The target is the molybdopterin synthase sulfur carrier subunit from unclassified Gammaproteobacteria.

Target sequence: MAVTVKFFANLRESVGISSTTVEYVPDMKIADVWKAAAKGKERPLGMLTAVNMEYAKDDVVIRDNDEVAFFPMVSGG

Starting nanobody, numbered sequentially along the chain: QVKLQESGGGLVQPGGSLRLSCASSVPISSINVMGWYRQAPGKQRELVAGIPSNGDTLYADSVKGRFTISRDDAKNTVFLQMNSLTTEDTAVYYCNAIKLTRDELLYYWGQGTQVTVSS

All structures and binding effects described here are predicted by a model, and none is an experimental measurement.

What does L100Q + Y107F, both in CDR3, do to the starting nanobody?

Result: The pair is predicted to destabilize the complex severely. In the parent sequence, Leu100 rests against target Phe8 and Met53, while Tyr107 hydrogen-bonds to the target backbone at Pro72 and leans on Ser75. Glutamine brings a polar group to a greasy patch, and phenylalanine lacks the bonding hydroxyl. Either could matter, but the model cannot place this design reliably.

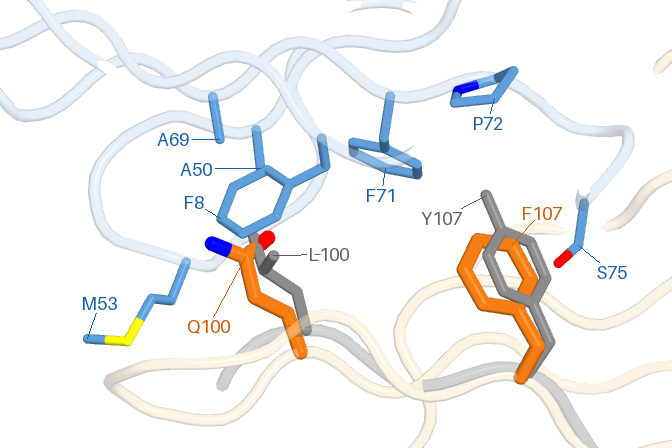
L100Q + Y107F laid onto the parent's pose near target Phe8, Met53, Pro72 and Ser75, with old side chains gray, new ones orange and target residues blue. The close-ups each come from a single predicted structure, whose polar contacts are dashed; the description keeps to bonds found in a majority of the models.

How does P52M + L58R in CDR2 compare with the starting sequence?

Result: This design is expected to be a stronger binder, and it becomes the parent sequence. Pro52 lies against target Tyr55, whereas the longer Met52 also reaches Leu48 and Met73. Leu58 only grazes the target, but Arg58 hydrogen-bonds to the backbone of target Gly46 and touches Met73. Binder Asp56 also settles against target Tyr55. Both mutations plausibly contribute.

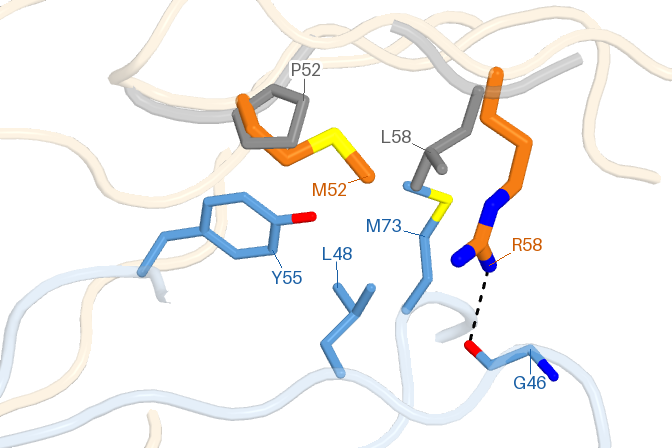
P52M + L58R beside target Gly46, Leu48, Tyr55 and Met73.

What happens when D56E lengthens an acidic side chain in CDR2?

Result: The predicted effect is neutral, so the parent sequence stays. Like Asp56, Glu56 hydrogen-bonds to target Tyr55 and sits against it, but it loses the salt bridge and packing with target Lys57. This suggests that Tyr55 is the more important partner.

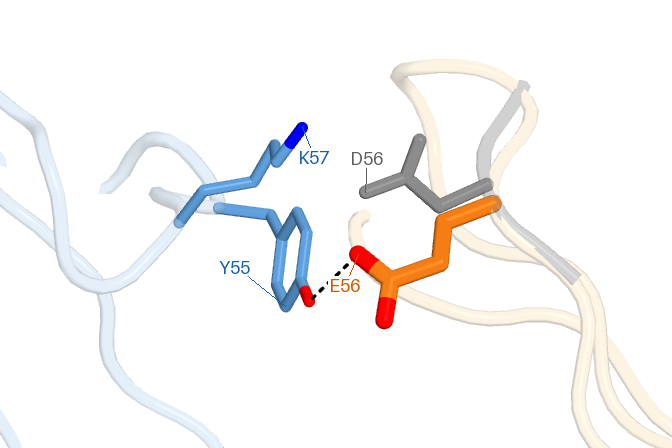
D56E beside target Tyr55 and Lys57.

What follows from M52F + E104W, which adds aromatic rings to CDR2 and CDR3?

Result: The design is much less likely to bind, by the model, and is set aside. Phe52 keeps target Leu48 and Tyr55 but loses Met73, and binder Asp56 no longer packs against Tyr55. Trp104, like the glutamate before it, hardly reaches target Phe8, so its large ring finds no partner. This design cannot divide the loss between the two mutations.

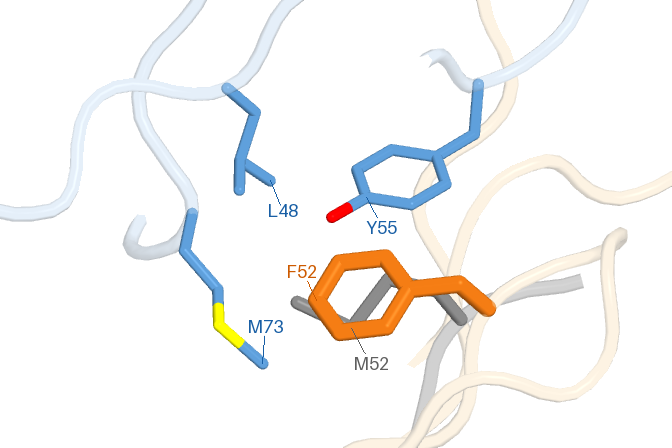
M52F beside target Leu48, Tyr55 and Met73.

How does the complex respond to R102N in CDR3?

Result: The predicted effect is negative, and Arg102 is retained. Asn102 preserves the backbone hydrogen bond to target Lys6 and touches Met53, but a short, neutral side chain cannot replace arginine's salt bridge with target Glu67. Neighboring binder Asp103 also loses its salt bridge with Lys6. Weaker charge pairing is the likely cause.

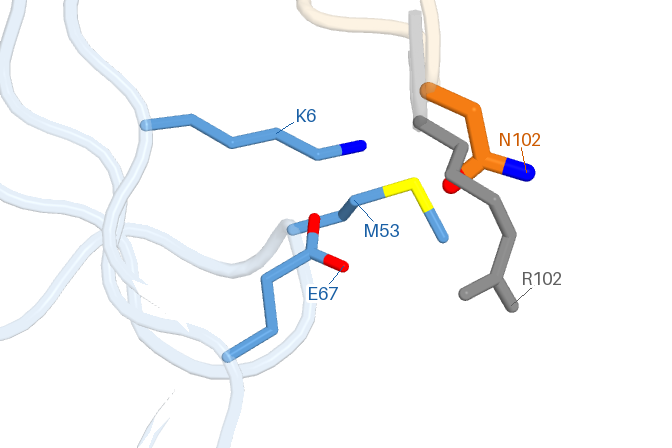
R102N beside target Lys6, Met53 and Glu67.

What comes of reversing a charge in CDR3 with D103R?

Result: Predicted binding is about the same, and the parent sequence is kept. Arg103 gives up the salt bridge with target Lys6 and merely brushes Phe8, while binder Met52 and Ile98 lose touch with target Met73. The Lys6 bridge therefore seems dispensable, which points to the Glu67 bridge as the more valuable of the two.

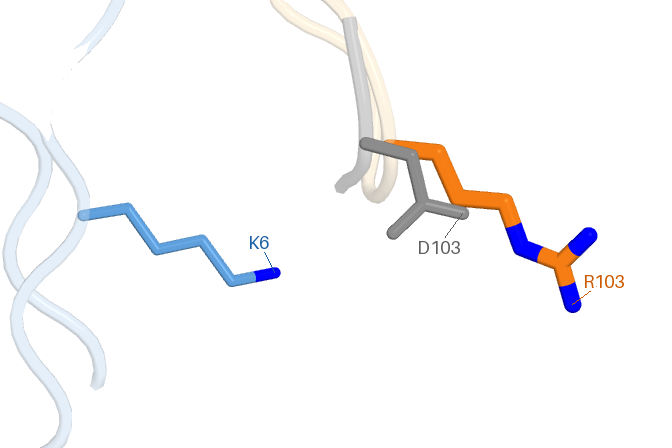
D103R beside target Lys6.

What does M52F do on its own?

Result: It is predicted to destabilize the complex, so Met52 stays. Phe52 meets the same target residues as methionine: Leu48, Tyr55 and Met73. The losses fall on its neighbors, as binder Asp56 stops packing against target Tyr55 and binder Arg58 stops packing against target Gly46. A rigid ring may disturb a loop that accommodates flexible methionine.

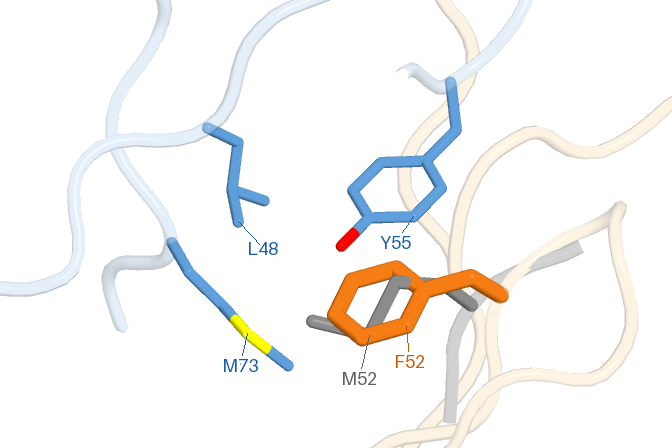
M52F beside target Leu48, Tyr55 and Met73.

How does the binder fare with D56G + D103Q, which removes an acid from both CDR2 and CDR3?

Result: A far weaker binder is expected, and neither mutation is kept. Gly56 has no side chain to hold target Tyr55 or Lys57, and Gln103 loses the salt bridge with target Lys6. Since D103R gives up that bridge at little predicted cost, position 56 is the likelier source of the loss, although it is not changed alone here.

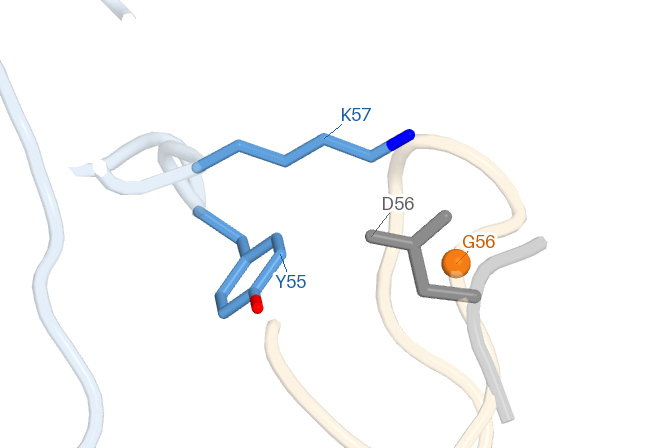
D56G beside target Tyr55 and Lys57.

What is the effect of V33T in CDR1?

Result: The predicted effect is strongly negative, and Val33 remains. Valine sits lightly against target Leu48, Phe71 and Met73, while the similarly sized threonine packs against Met73. The contacts do not explain so large a loss. One possibility is that a hydroxyl is costly in these nonpolar surroundings.

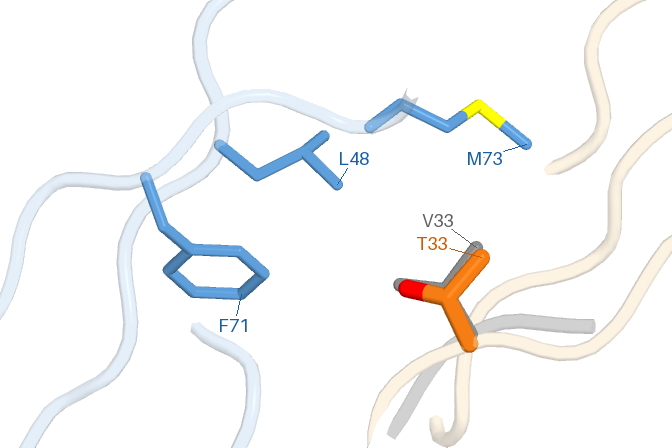
V33T beside target Leu48, Phe71 and Met73.

What happens with S53F in CDR2 and Y107L in CDR3 together?

Result: S53F + Y107L is far less likely to bind, by the model, and is dropped. In the parent sequence, Ser53 skims target Tyr55 and Tyr107 rests on target Ser75. No dependable binding arrangement emerges for the new design. A bulky Phe53 might crowd CDR2, but neither mutation can be singled out.

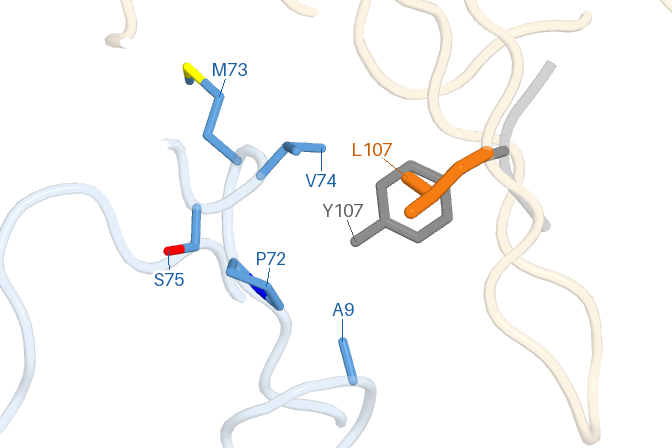
Y107L beside target Pro72, Met73, Val74 and Ser75.

How does N54D + R58Y in CDR2 affect the complex?

Result: The pair is predicted to destabilize it, leaving the parent sequence in place. Asp54 keeps asparagine's contact with target Tyr55 and adds a salt bridge with Lys57. Tyr58 still touches target Met73 but loses arginine's hydrogen bond and packing at Gly46. The new bridge apparently fails to make up for that loss.

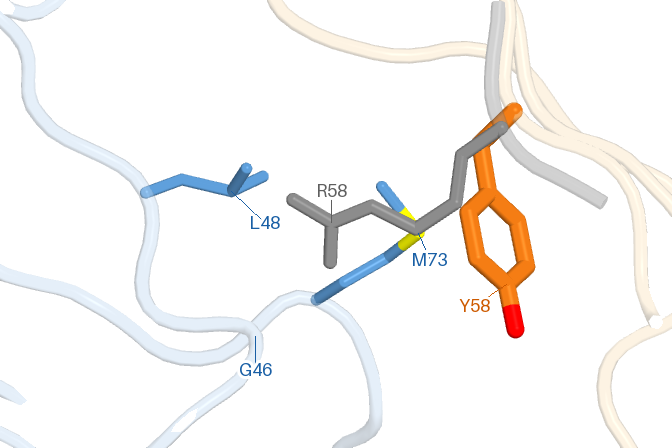
R58Y beside target Gly46, Leu48 and Met73.

What does swapping one nonpolar CDR3 residue for another, I98M, do?

Result: I98M is predicted to stabilize the complex and joins the parent sequence. Ile98 contacts target Phe71 and Met73, and Met98 keeps both while extending to Val74. Its longer, unbranched chain probably follows this hydrophobic surface more closely, even though binder Met52 loses contact with target Met73.

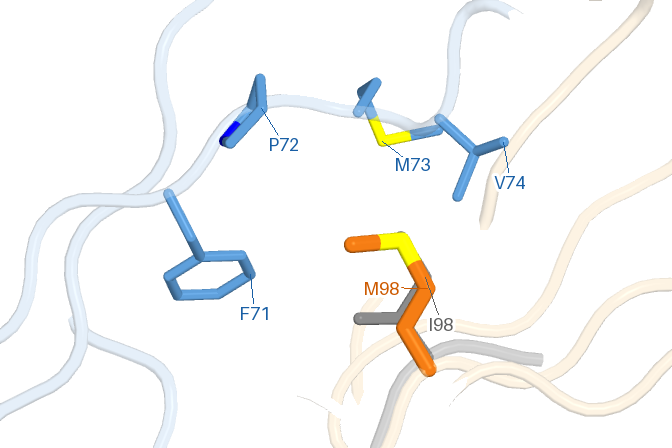
I98M beside target Phe71, Pro72, Met73 and Val74.

How does this parent sequence respond to D56I + E104T, in CDR2 and CDR3?

Result: The predicted effect is sharply negative, and both mutations are discarded. The model finds no convincing way to dock the design. Isoleucine cannot reproduce Asp56's hydrogen bond to target Tyr55 or its salt bridge with Lys57, whereas Glu104 has only a glancing contact with target Phe8 to lose. Position 56 is again the main suspect, without proof.

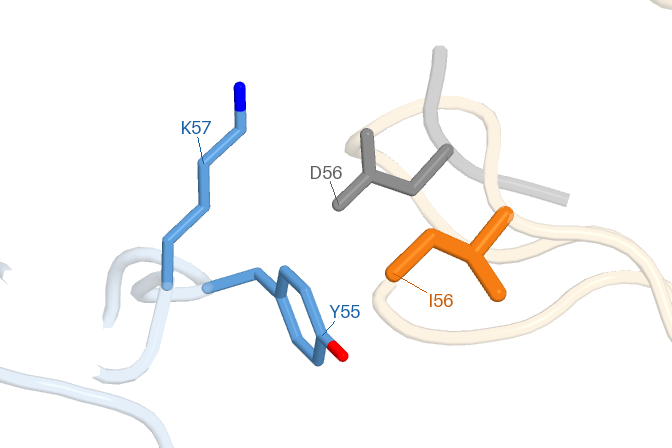
D56I beside target Tyr55 and Lys57.

What follows from V33F + M98K, in CDR1 and CDR3?

Result: This design is expected to be a much weaker binder and is not carried forward. Phe33 adds target Leu48 to valine's contact with Met73. Lys98 hydrogen-bonds to the target backbone at Met73 but abandons Phe71 and Val74. Binder Tyr37, Asp56 and Asp103 also lose interactions. A charge on the hydrophobic patch, crowding by the ring, or both could be responsible.

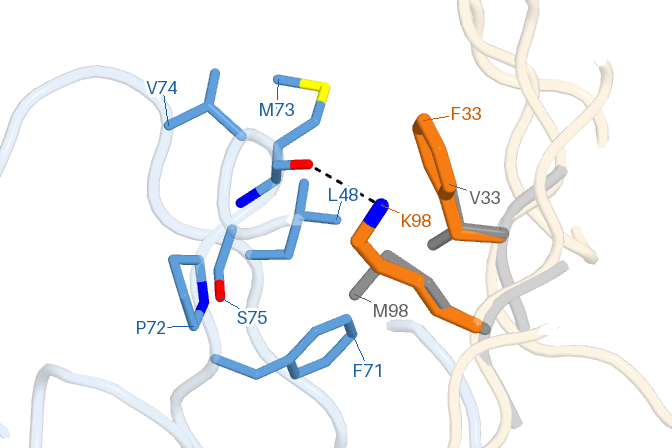
V33F + M98K beside target Leu48, Phe71, Met73 and Val74.

What does M52F do now that Met98 is present?

Result: The model makes binding much less likely, so Met52 is retained. Phe52 adds target Met73 to methionine's contacts with Leu48 and Tyr55, but binder Asp56 loses both its hydrogen bond and its packing with Tyr55. That packing disappears in all three Phe52 designs, suggesting that the ring interferes with the loop's hold on Tyr55.

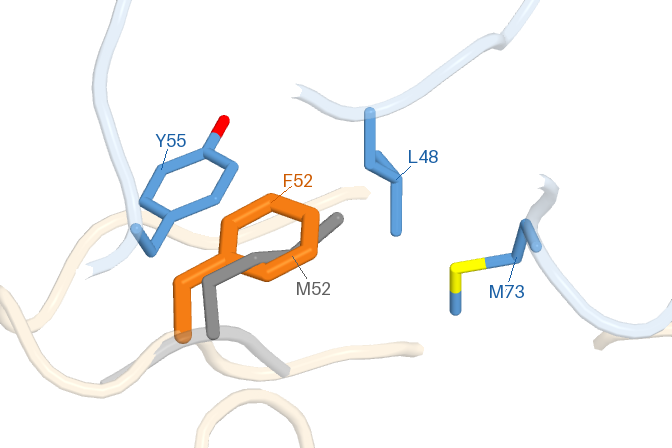
M52F beside target Leu48, Tyr55 and Met73.

What about N54D + M98I, which changes CDR2 and restores the original residue in CDR3?

Result: No clear change in binding is predicted, and the parent sequence stands. Asp54 again forms a salt bridge with target Lys57. Ile98 touches target Phe71 and Val74 but lacks methionine's contact with Met73. A gain at position 54 may offset a loss at 98, though the pair cannot establish this.

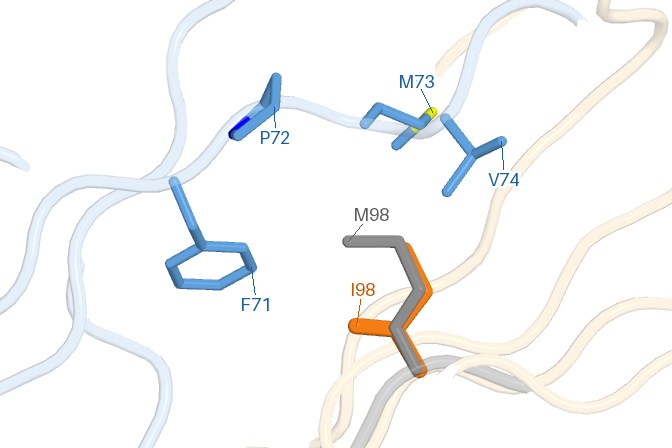
M98I beside target Phe71, Pro72, Met73 and Val74.

How does the binder fare with N54L + Y107V, in CDR2 and CDR3?

Result: It is more likely to bind, by the model, and this design becomes the parent sequence. Leu54 keeps asparagine's contact with target Tyr55 and also packs against Lys57, whose long carbon chain can suit a nonpolar partner. Binder Asp56 loses its salt bridge with that lysine. Val107 touches target Val74 as tyrosine does, and binder framework residue Tyr37 gains contact with target Gly76. Either mutation may supply the benefit, but position 107 evidently does not require tyrosine.

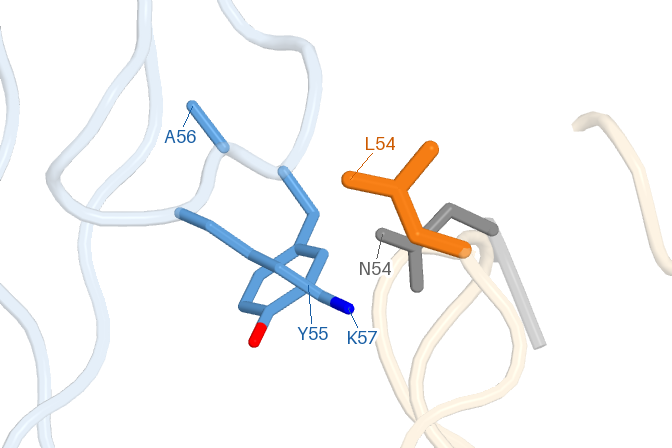
N54L beside target Tyr55, Ala56 and Lys57.

What does R58Y do on its own?

Result: A weaker binder is expected, so Arg58 stays. Arginine packs against target Gly46 and hydrogen-bonds to its backbone, while Tyr58 does neither and only grazes Met73. This supports the inference that position 58 also contributes to the loss seen with N54D + R58Y.

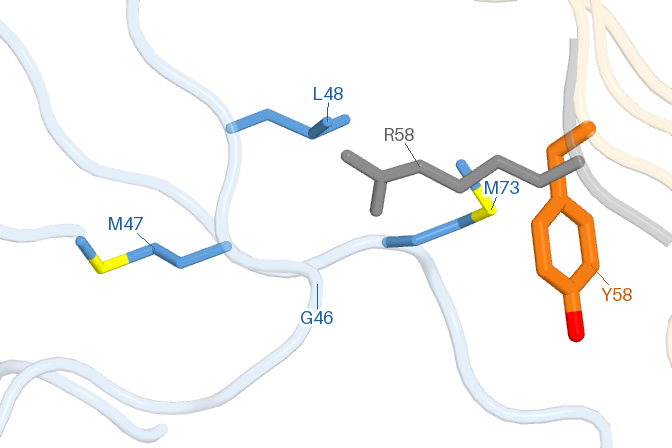
R58Y beside target Gly46, Met47, Leu48 and Met73.

What comes of N32S + G50Y, in CDR1 and CDR2?

Result: The pair is predicted to destabilize the complex greatly and is not adopted. The shorter Ser32 loses asparagine's hydrogen bond to the backbone of target Met53. Tyr50 packs against target Met73, which glycine scarcely reaches, but binder Leu54 loses target Tyr55 and Lys57, and binder Asp56 loses its hydrogen bond to Tyr55. The new ring may displace CDR2, although the missing bond at position 32 could matter as well.

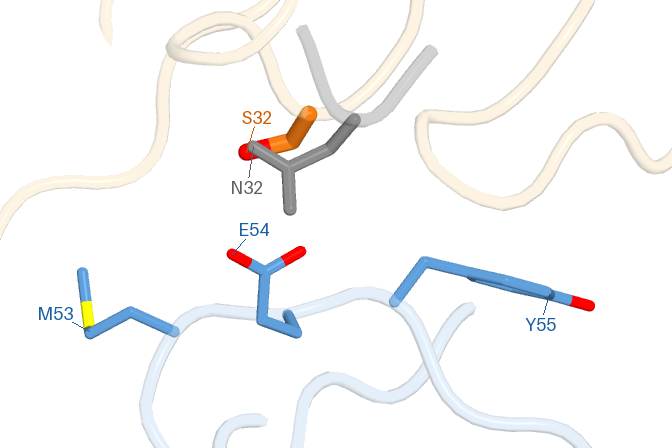
N32S beside target Met53, Glu54 and Tyr55.

The best design overall carries P52M + N54L + L58R + I98M + Y107V. It is expected to be a much stronger binder than the starting nanobody, and the model is confident in its interface.

Final sequence: QVKLQESGGGLVQPGGSLRLSCASSVPISSINVMGWYRQAPGKQRELVAGIMSLGDTRYADSVKGRFTISRDDAKNTVFLQMNSLTTEDTAVYYCNAMKLTRDELLVYWGQGTQVTVSS

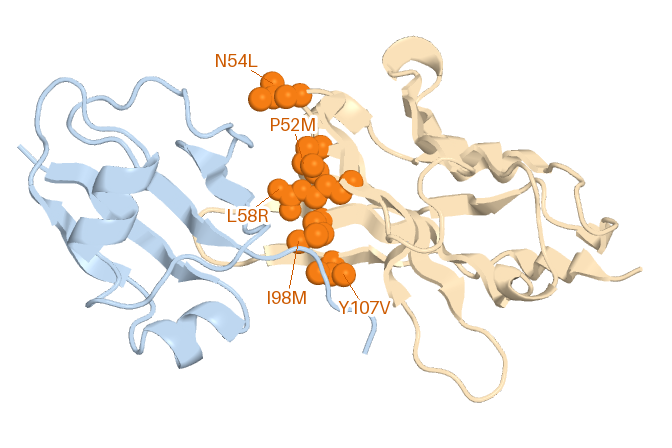
The whole final complex, with the target pale blue, the binder pale orange and side chains that differ from the start shown as orange spheres.

Against this target, the predictions favor nonpolar cover for the surface formed by Phe8, Phe71, Met73 and Val74. The binder supplies it through Val33, Met98, Leu100, Leu105 and Val107, helped by framework residues Tyr37, Leu47 and Trp109. Flexible methionine does better than isoleucine at position 98. At target Tyr55, the favored arrangement combines binder Met52 and Leu54 with a hydrogen-bonding acid at position 56, where aspartate and glutamate perform similarly.

Around these patches, the predictions favor binder Arg58 reaching the target backbone at Gly46 and binder Arg102 pairing with target Glu67. Binder Asn32, bonded to the target backbone at Met53, also appears worth keeping. The salt bridges with target Lys6 and Lys57 seem less important.

The clearest things to avoid in the binder are threonine at 33, phenylalanine at 52, tyrosine at 58 and asparagine at 102. Evidence from paired mutations also cautions against polar residues at 98 or 100, bulky rings at 33, 50 or 53, and removing the acid at 56. In these predictions, an extra contact seldom pays if it loosens the binder's hold on target Tyr55.